# Editing a minibinder against dTDP-4-dehydrorhamnose 3,5-epimerase

The target is dTDP-4-dehydrorhamnose 3,5-epimerase from a Flavobacteriales bacterium.

Target sequence: MRVEKTDFRDLLVLRPDVYPDDRGYFLETFNAETFRSATGLELDFVQDNESGSAKNVIRGMHFQVPPCGQSKLVRVSNGRVLDVVIDLRTNEPTFGQHFKIELDARLKDMLFIPEGFAHGFAALEDNTVFNYKCTNFFSKTHERALRFDDPAFEIDWGITHPVVSDKDQNAQLFAEFNSPF

Starting binder sequence: GMTKEEKKEIKKEMAEIFRLMLKLRRKLSKNASPGEKERFVKILHAFAKLKKEIDERFDDEDDDQ

The two are predicted to dock like this:
Amino acid sequence: MRVEKTDFRDLLVLRPDVYPDDRGYFLETFNAETFRSATGLELDFVQDNESGSAKNVIRGMHFQVPPCGQSKLVRVSNGRVLDVVIDLRTNEPTFGQHFKIELDARLKDMLFIPEGFAHGFAALEDNTVFNYKCTNFFSKTHERALRFDDPAFEIDWGITHPVVSDKDQNAQLFAEFNSPF
Amino acid sequence: GMTKEEKKEIKKEMAEIFRLMLKLRRKLSKNASPGEKERFVKILHAFAKLKKEIDERFDDEDDDQ
């Protein structure tokens, strides 16, 4: 497993070892010893989630607040996404900035997202299957959202007519949000 | 003291200043020196803390009404 640092502290691109042969391929999508050894992080992932999305669906920007904050390890098992995170950690030099990366099921790249980021993605293909591990359980009362199209972020989703839930469409603006991180 | 409407106006003004600071940081990022970037980040952090403190105090005062 190769670990690539970003300009955002502890936001990591992970490139797993993939073993091809004449029948197909094999990879470990998660191995706790390998993860700890490669990243130096001591984390327990306690919940795994899957979603399926049609092309042009945008989901986000989501996070949970303390004490139910989440780190996430995200990947795509079918299709492609534009994955976007916003640094909500008030004392970081990257506070309020976004990072984006295309995650493609054929390339197998993953993103580790530490607690304190808002997370979203755009499905770039029909039948996109997005998978992620969380370090804390879902908590309805601690979930929060920020607008995916907030002008403060200037995120270029590359989608003219996004399909967005009512909840995500009505999320708060960043300038009105006071981060707990 | 301040009225509820005066507090609401100040909260809106702080949110607008914060929005403009984020926009300005992005515009300057390609051309700012490392020292300018560091100073801007410190100003942004200080303003975010002040905004949070004032917003929370105003909310607490209104909840006591």
């Amino acid at each position: 497993m190769r670990v690539e640092k970003t300009d955002f502290r502890d936001l990591l691109v992970l490139r797993p070892d993939v073993y091809p042969d004449d029948r197909g391929y094999f990879l470990e999508t998660f191995n706790a010893e390998t993860f700890r050894s490669a990243t130096g992080l001591e984390l327990d992932f306690v919940q795994d989630n899957e979603s399926g999305s049609a092309k042009n669906v945008i989901r986000g920007m989501h996070f949970q607040v303390p004490p139910c904050g989440q780190s996430k390890l995200v990947r795509v098992s079918n299709g492609r996404v534009l994955d976007v995170v916003i640094d909500l950690r008030t004392n970081e030099p990257t506070f309020g900035q976004h990072f984006k990366i295309e995650l493609d099921a054929r390339l197998k790249d993953m993103l580790f997202i530490p607690e304190g980021f808002a997370h979203g993605f755009a499905a770039l293909e029909d039948n996109t299957v997005f998978n992620y591990k969380c370090t804390n359980f879902f908590s309805k009362t601690h979930e929060r959202a920020l607008r995916f199209d907030d002008p403060a972020f200037e995120i270029d989703w590359g989608i003219t007519h996004p399909v967005v839930s009512d909840k995500d469409q009505n999320a708060q603006l960043f300038a009105e949000f006071n981060s707990p991180f | 003291g301040m009225t509820k409407e005066e507090k609401k106006e100040i909260k809106k003004e702080m949110a607008e200043i914060f929005r403009l600071m984020l926009k300005l940081r992005r515009k300057l990022s390609k051309n700012a020196s490392p020292g300018e970037k560091e100073r801007f980040v410190k100003i942004l952090h200080a303003f975010a803390k002040l905004k949070k403190e004032i917003d929370e105090r105003f909310d607490d005062e209104d909840d006591d009404q």

Every structure and binding outcome here comes from prediction, and none has been measured.

## Round 1: A48H

In this model, A48H appears to leave the binder no better or worse at binding the target. On binder helix 2, A48 only grazes target T90 and F95. The larger histidine rests against target F95, N178 and S179 and hydrogen-bonds to the S179 backbone. These added contacts bring no clear benefit, so the starting design remains the parent sequence, the one on which the next edit is made.

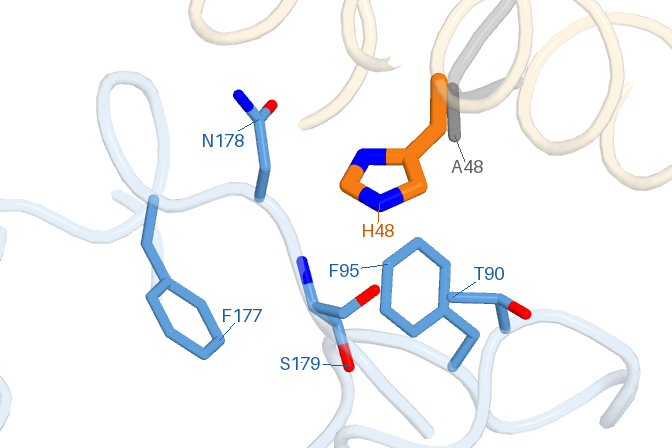
A48H near target T90, F95, F177, N178 and S179, with the old side chain gray, the new one orange and target residues blue. Dashes in these pictures mark polar contacts in a single prediction; the description keeps to bonds found in a majority of the models.

## Round 2: A15V

With A15V, the predicted association with the target seems to improve. On binder helix 1, alanine touches target A175, while valine reaches both A175 and E176. Its two extra methyl groups plausibly cover this helical patch more fully. Elsewhere, binder K49 and K52 gain contacts with target T90 and S179, respectively, and binder V41 loses target P93. A15V joins the parent sequence.

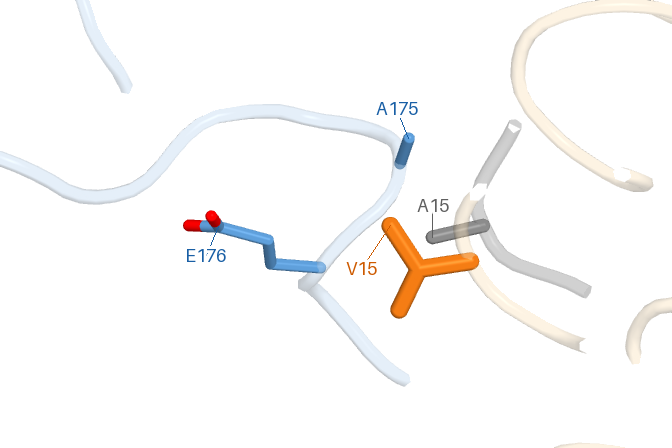
A15V beside target A175 and E176.

## Round 3: H45I

If the binder is given H45I, it is predicted to bind better. H45, on helix 2, contacts target T90, N91, E92 and F95 and hydrogen-bonds to the backbones of T90 and E92. Isoleucine keeps only the packing against T90 and F95, while binder V41 regains target P93. A compact nonpolar fit may be worth more here than the hydrogen bonds. H45I is carried forward.

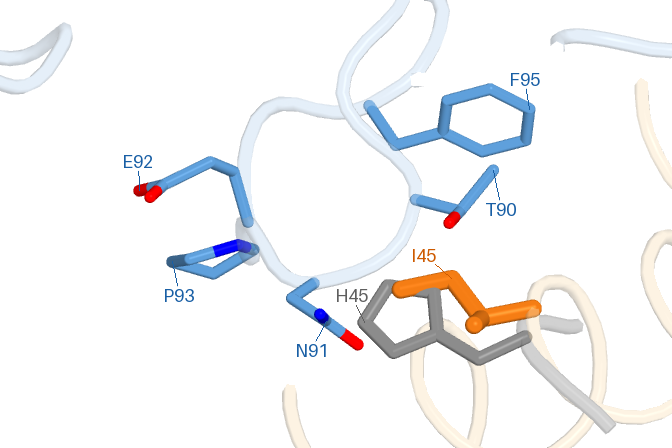
H45I with target T90, N91, E92, P93 and F95.

## Round 4: K52V

The K52V variant's predicted affinity sinks far below that of the parent sequence. Lysine on helix 2 lies along target N178 and S179, but the shorter valine reaches only N178. Binder F18 also loses target F95, and binder R26 loses its salt bridge to target E154, suggesting a shift felt across the interface. K52 stays.

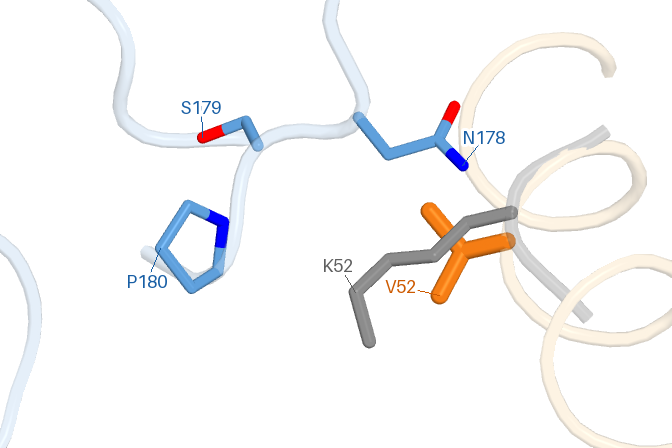
K52V next to target N178, S179 and P180.

## Round 5: V41T

The V41T variant is modelled to associate less readily than the parent sequence. At this helix 2 position, both side chains touch target P93. Threonine has nearly the shape of valine but replaces a methyl with a hydroxyl, which is probably a poorer partner for the nonpolar proline ring. V41 is retained.

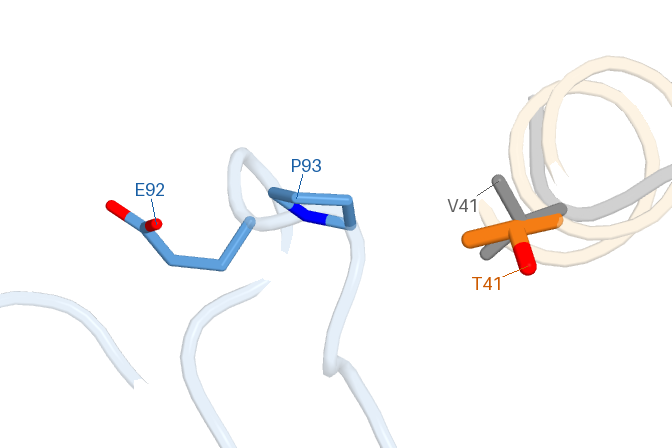
V41T beside target E92 and P93.

## Round 6: F18M

For F18M, the computed binding verdict is neutral. From helix 1, the phenylalanine ring meets target F95, F174 and A175, whereas the flexible methionine meets only A175. The ring's wider contacts therefore seem dispensable in this setting. With no clear gain, the parent sequence is unchanged.

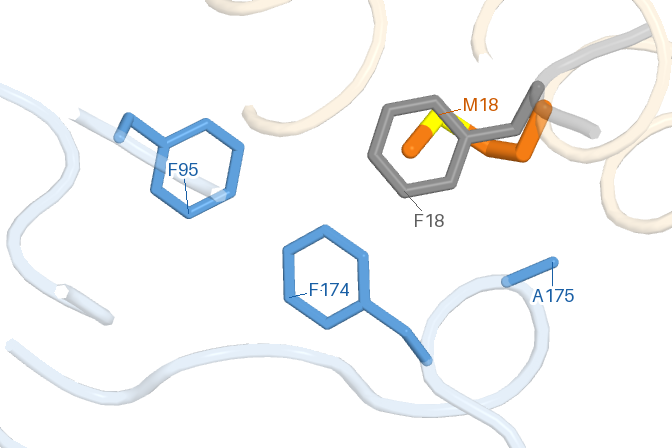
F18M with target F95, F174 and A175.

## Round 7: I45M

In this model, I45M appears to leave the binder far worse at binding the target. Methionine retains isoleucine's contacts with target T90 and F95 and extends to N91 and E92, as the original histidine does. Touching more of this loop is no guarantee of a better fit, and a shorter, branched side chain may sit more snugly. I45 stays.

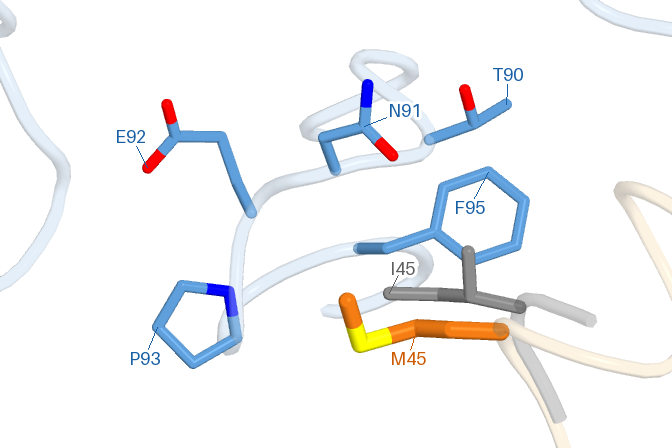
I45M alongside target T90, N91, E92, P93 and F95.

## Round 8: R25K

With R25K, the predicted association seems to deteriorate. Arginine on helix 1 hydrogen-bonds to the backbones of target P93 and F95 and leans on Q97. Lysine has the same charge but finds no lasting contact, and the salt bridge from binder R26 to target E154 also disappears. The site probably needs arginine's broad guanidinium group, which can donate hydrogen bonds in several directions. The edit is dropped.

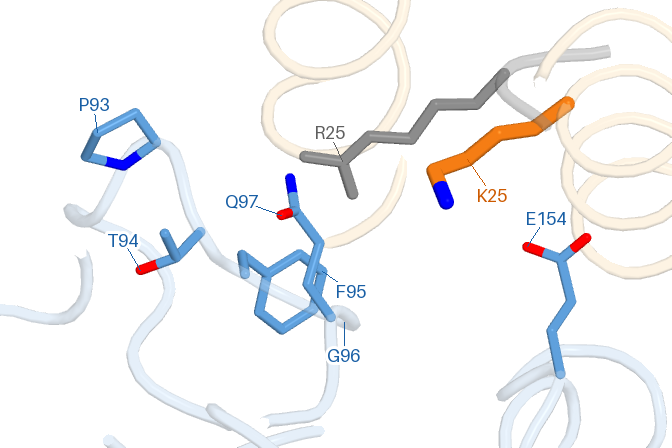
R25K near target P93 through Q97 and E154.

## Round 9: L22Y + R26H + A48D

If the binder is given L22Y + R26H + A48D, it is expected to bind far worse. In the parent sequence, L22 on helix 1 touches target A152 and F174, R26 pairs with target E154, and A48 touches target F95. The variant cannot be placed reliably, so its contacts are unknown. Crowding by tyrosine, a lost salt bridge and a charge beside an aromatic ring are all possible causes, but this round cannot separate them. None of the edits is kept.

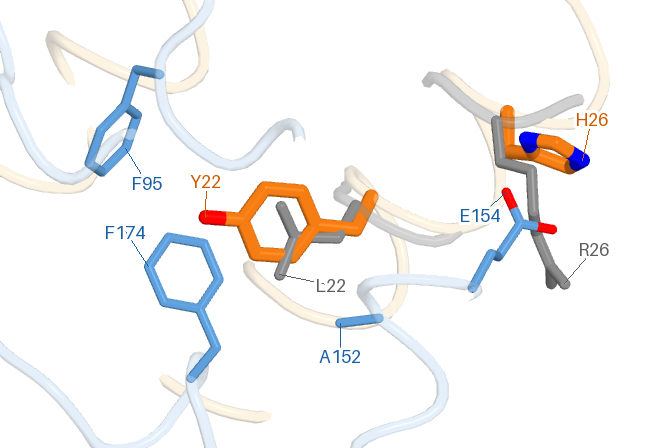
L22Y + R26H near target F95, A152, E154 and F174, with the variant overlaid on the earlier design's pose.

## Round 10: L22V

The L22V variant's computed affinity falls below that of the parent sequence. Leucine and valine both contact target A152 and F174, so the contacts alone do not explain the drop. Valine is shorter and less favorable in a helix, and either property could matter. L22 remains.

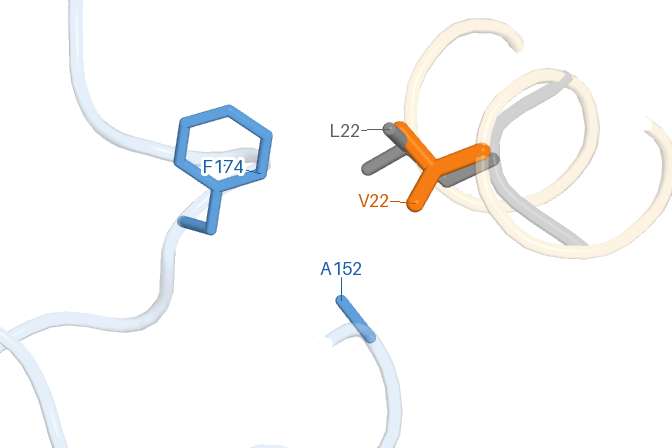
L22V beside target A152 and F174.

## Round 11: F18M + A48H + D55T

The F18M + A48H + D55T variant is modelled to associate more readily than the parent sequence. M18 keeps target A175 but gives up F95 and F174. Where A48 touches only target F95, H48 adds N178, S179 and a hydrogen bond to the S179 backbone. Further along helix 2, T55 preserves aspartate's hydrogen bond to target N178 without the negative charge. Binder K51 moves its backbone hydrogen bond from target A175 to F177.

F18M and A48H are each neutral alone in earlier rounds, and D55T has no separate test, so the gain cannot be assigned to one edit. All three enter the parent sequence.

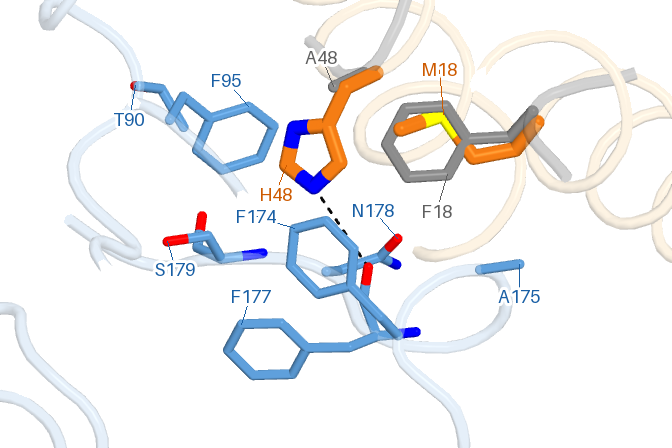
F18M + A48H with target T90, F95, F174, A175, F177, N178 and S179.

## Round 12: M18Y

For M18Y, the predicted binding verdict is strongly unfavorable. Tyrosine adds target F174 to methionine's contact with A175, but binder R25 loses its hold on target P93, F95 and Q97. Since phenylalanine is tolerated here in earlier designs, the trouble may lie in the added hydroxyl, or in fitting a ring alongside the newer edits. M18 stays.

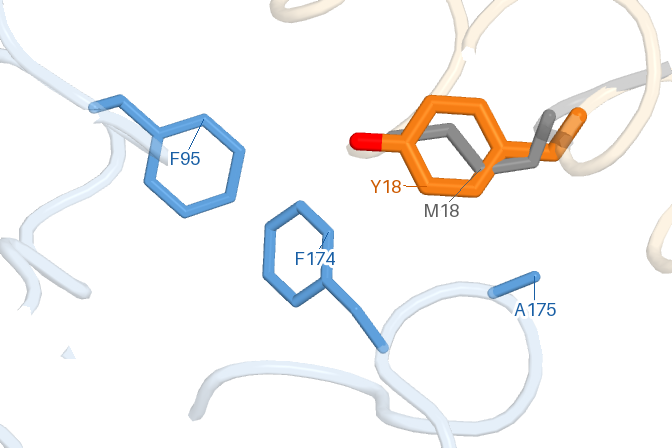
M18Y near target F95, F174 and A175.

## Round 13: I45A

In this model, I45A appears to leave the binder worse at binding the target. Alanine still touches target F95 but no longer reaches T90, and binder R25 leaves target P93, F95 and Q97 for the A152 backbone. Taken with histidine and methionine, this suggests that position 45 needs nonpolar bulk held close to the helix. I45 is retained.

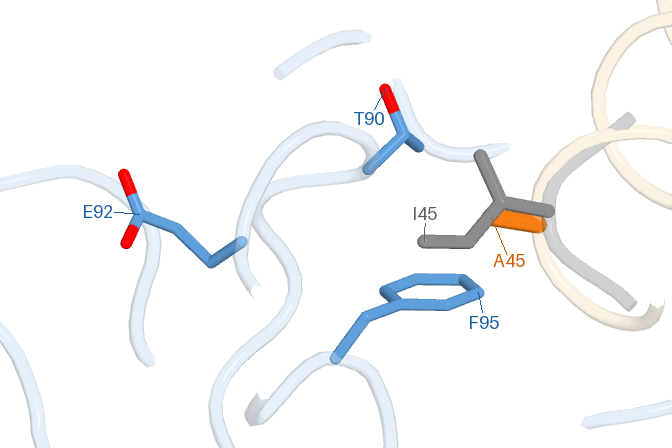
I45A with target T90, E92 and F95.

## Round 14: H48N

With H48N, the modelled association seems to deteriorate sharply. Asparagine keeps target F95 but loses N178 and S179, including the backbone hydrogen bond. Binder I45 also parts from target T90 and F95. Although asparagine can form hydrogen bonds, it probably lacks the reach and flat surface that histidine offers in this design. The edit is discarded.

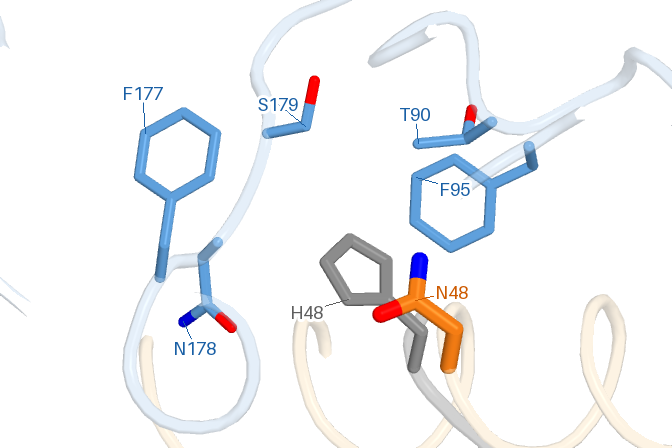
H48N among target T90, F95, F177, N178 and S179.

## Round 15: H48Y

If the binder is given H48Y, it is predicted to bind far worse. Tyrosine keeps target F95 and S179, trades N178 for T90, and hydrogen-bonds to the backbones of both F177 and S179. These contacts do not readily explain so large a drop. Binder L22 loses target A175, as it does with H48N, hinting that either replacement alters how the helices sit. H48 stays.

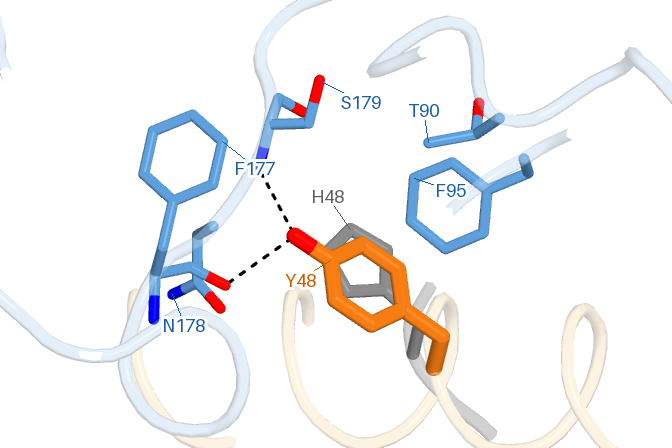
H48Y among target T90, F95, F177, N178 and S179.

## Round 16: R19Y + K52W + E56S

The R19Y + K52W + E56S variant's predicted affinity sinks far below that of the parent sequence. On helix 1, R19 only brushes target A175, while Y19 lies against P151 and A152. On helix 2, W52 adds target P180 to lysine's N178 and S179, and S56 gives up glutamate's faint contact with target N178. Binder L22 and K49 lose target A175 and T90, respectively. The new rings may disturb the existing fit, but no single edit can be blamed. All three are dropped.

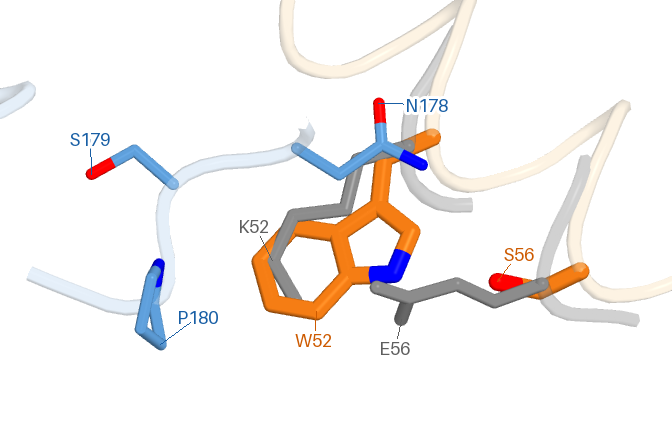
K52W + E56S beside target N178, S179 and P180.

## Round 17: V15I

The V15I variant is modelled to associate about as readily as the parent sequence. Isoleucine touches target A175 and E176, just as valine does. Valine apparently covers this patch well enough that another carbon adds little. V15 remains.

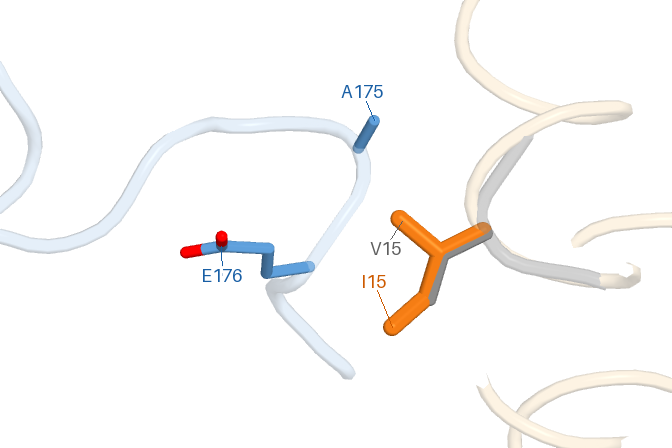
V15I next to target A175 and E176.

## Round 18: K51P

For K51P, the computed binding verdict is strongly unfavorable. Lysine hydrogen-bonds to target N178 and the F177 backbone, whereas the proline variant yields no dependable bound structure. Proline cannot donate those bonds and probably distorts helix 2, which carries much of the interface. K51 is kept.

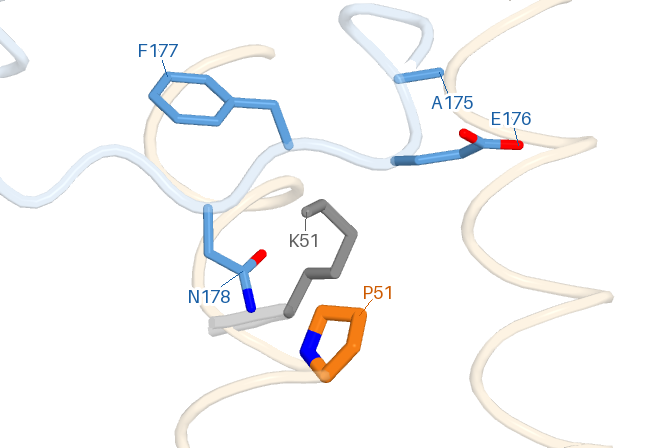
K51P near target A175, E176, F177 and N178, with the variant overlaid on the earlier design's pose.

## The resulting design

The best design carries A15V + F18M + H45I + A48H + D55T. It is predicted to bind far better than the starting design, and its interface is modelled with confidence.

Final binder sequence: GMTKEEKKEIKKEMVEIMRLMLKLRRKLSKNASPGEKERFVKILIAFHKLKKEITERFDDEDDDQ

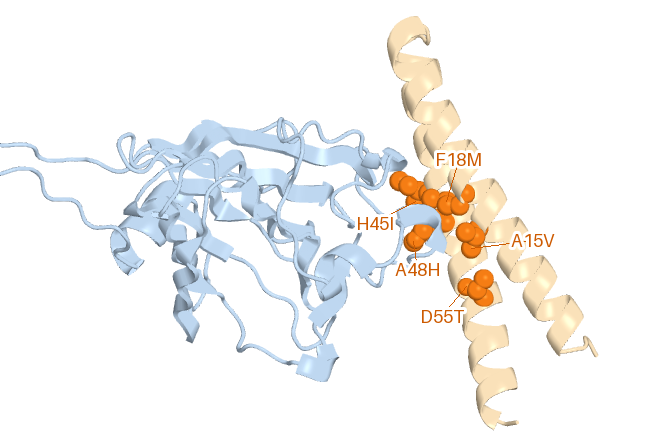
The whole final complex, with the target pale blue, the binder pale orange and side chains that differ from the start shown as orange spheres.

## What this target wants from a binder

On binder helix 1, the predictions favor nonpolar side chains facing target A152 and F174 through E176: valine or isoleucine at 15, methionine at 18 and leucine at 22. Phenylalanine does as well at 18 in an earlier parent sequence. They also favor arginine at 25, bonded to the backbones of target P93 and F95. Binder R26 supplies a salt bridge to target E154, though it is never edited alone.

On helix 2, they favor branched nonpolar residues against one target loop, with valine at 41 on P93 and isoleucine at 45 on T90 and F95. The target loop from F177 to S179 is met by polar binder residues: histidine at 48, lysines at 51 and 52, and threonine at 55, whose individual contribution is unknown. Binder K49 adds contact with target T90 and a hydrogen bond to N91.

The predictions argue against tyrosine at 18, threonine at 41, valine at 22 or 52, lysine at 25, and proline at 51. Positions 45 and 48 appear particular about shape, since both smaller and longer replacements for isoleucine and histidine fare worse. Overall, they favor side chains that fit their own site while preserving their neighbors' contacts over those that simply touch more of the target.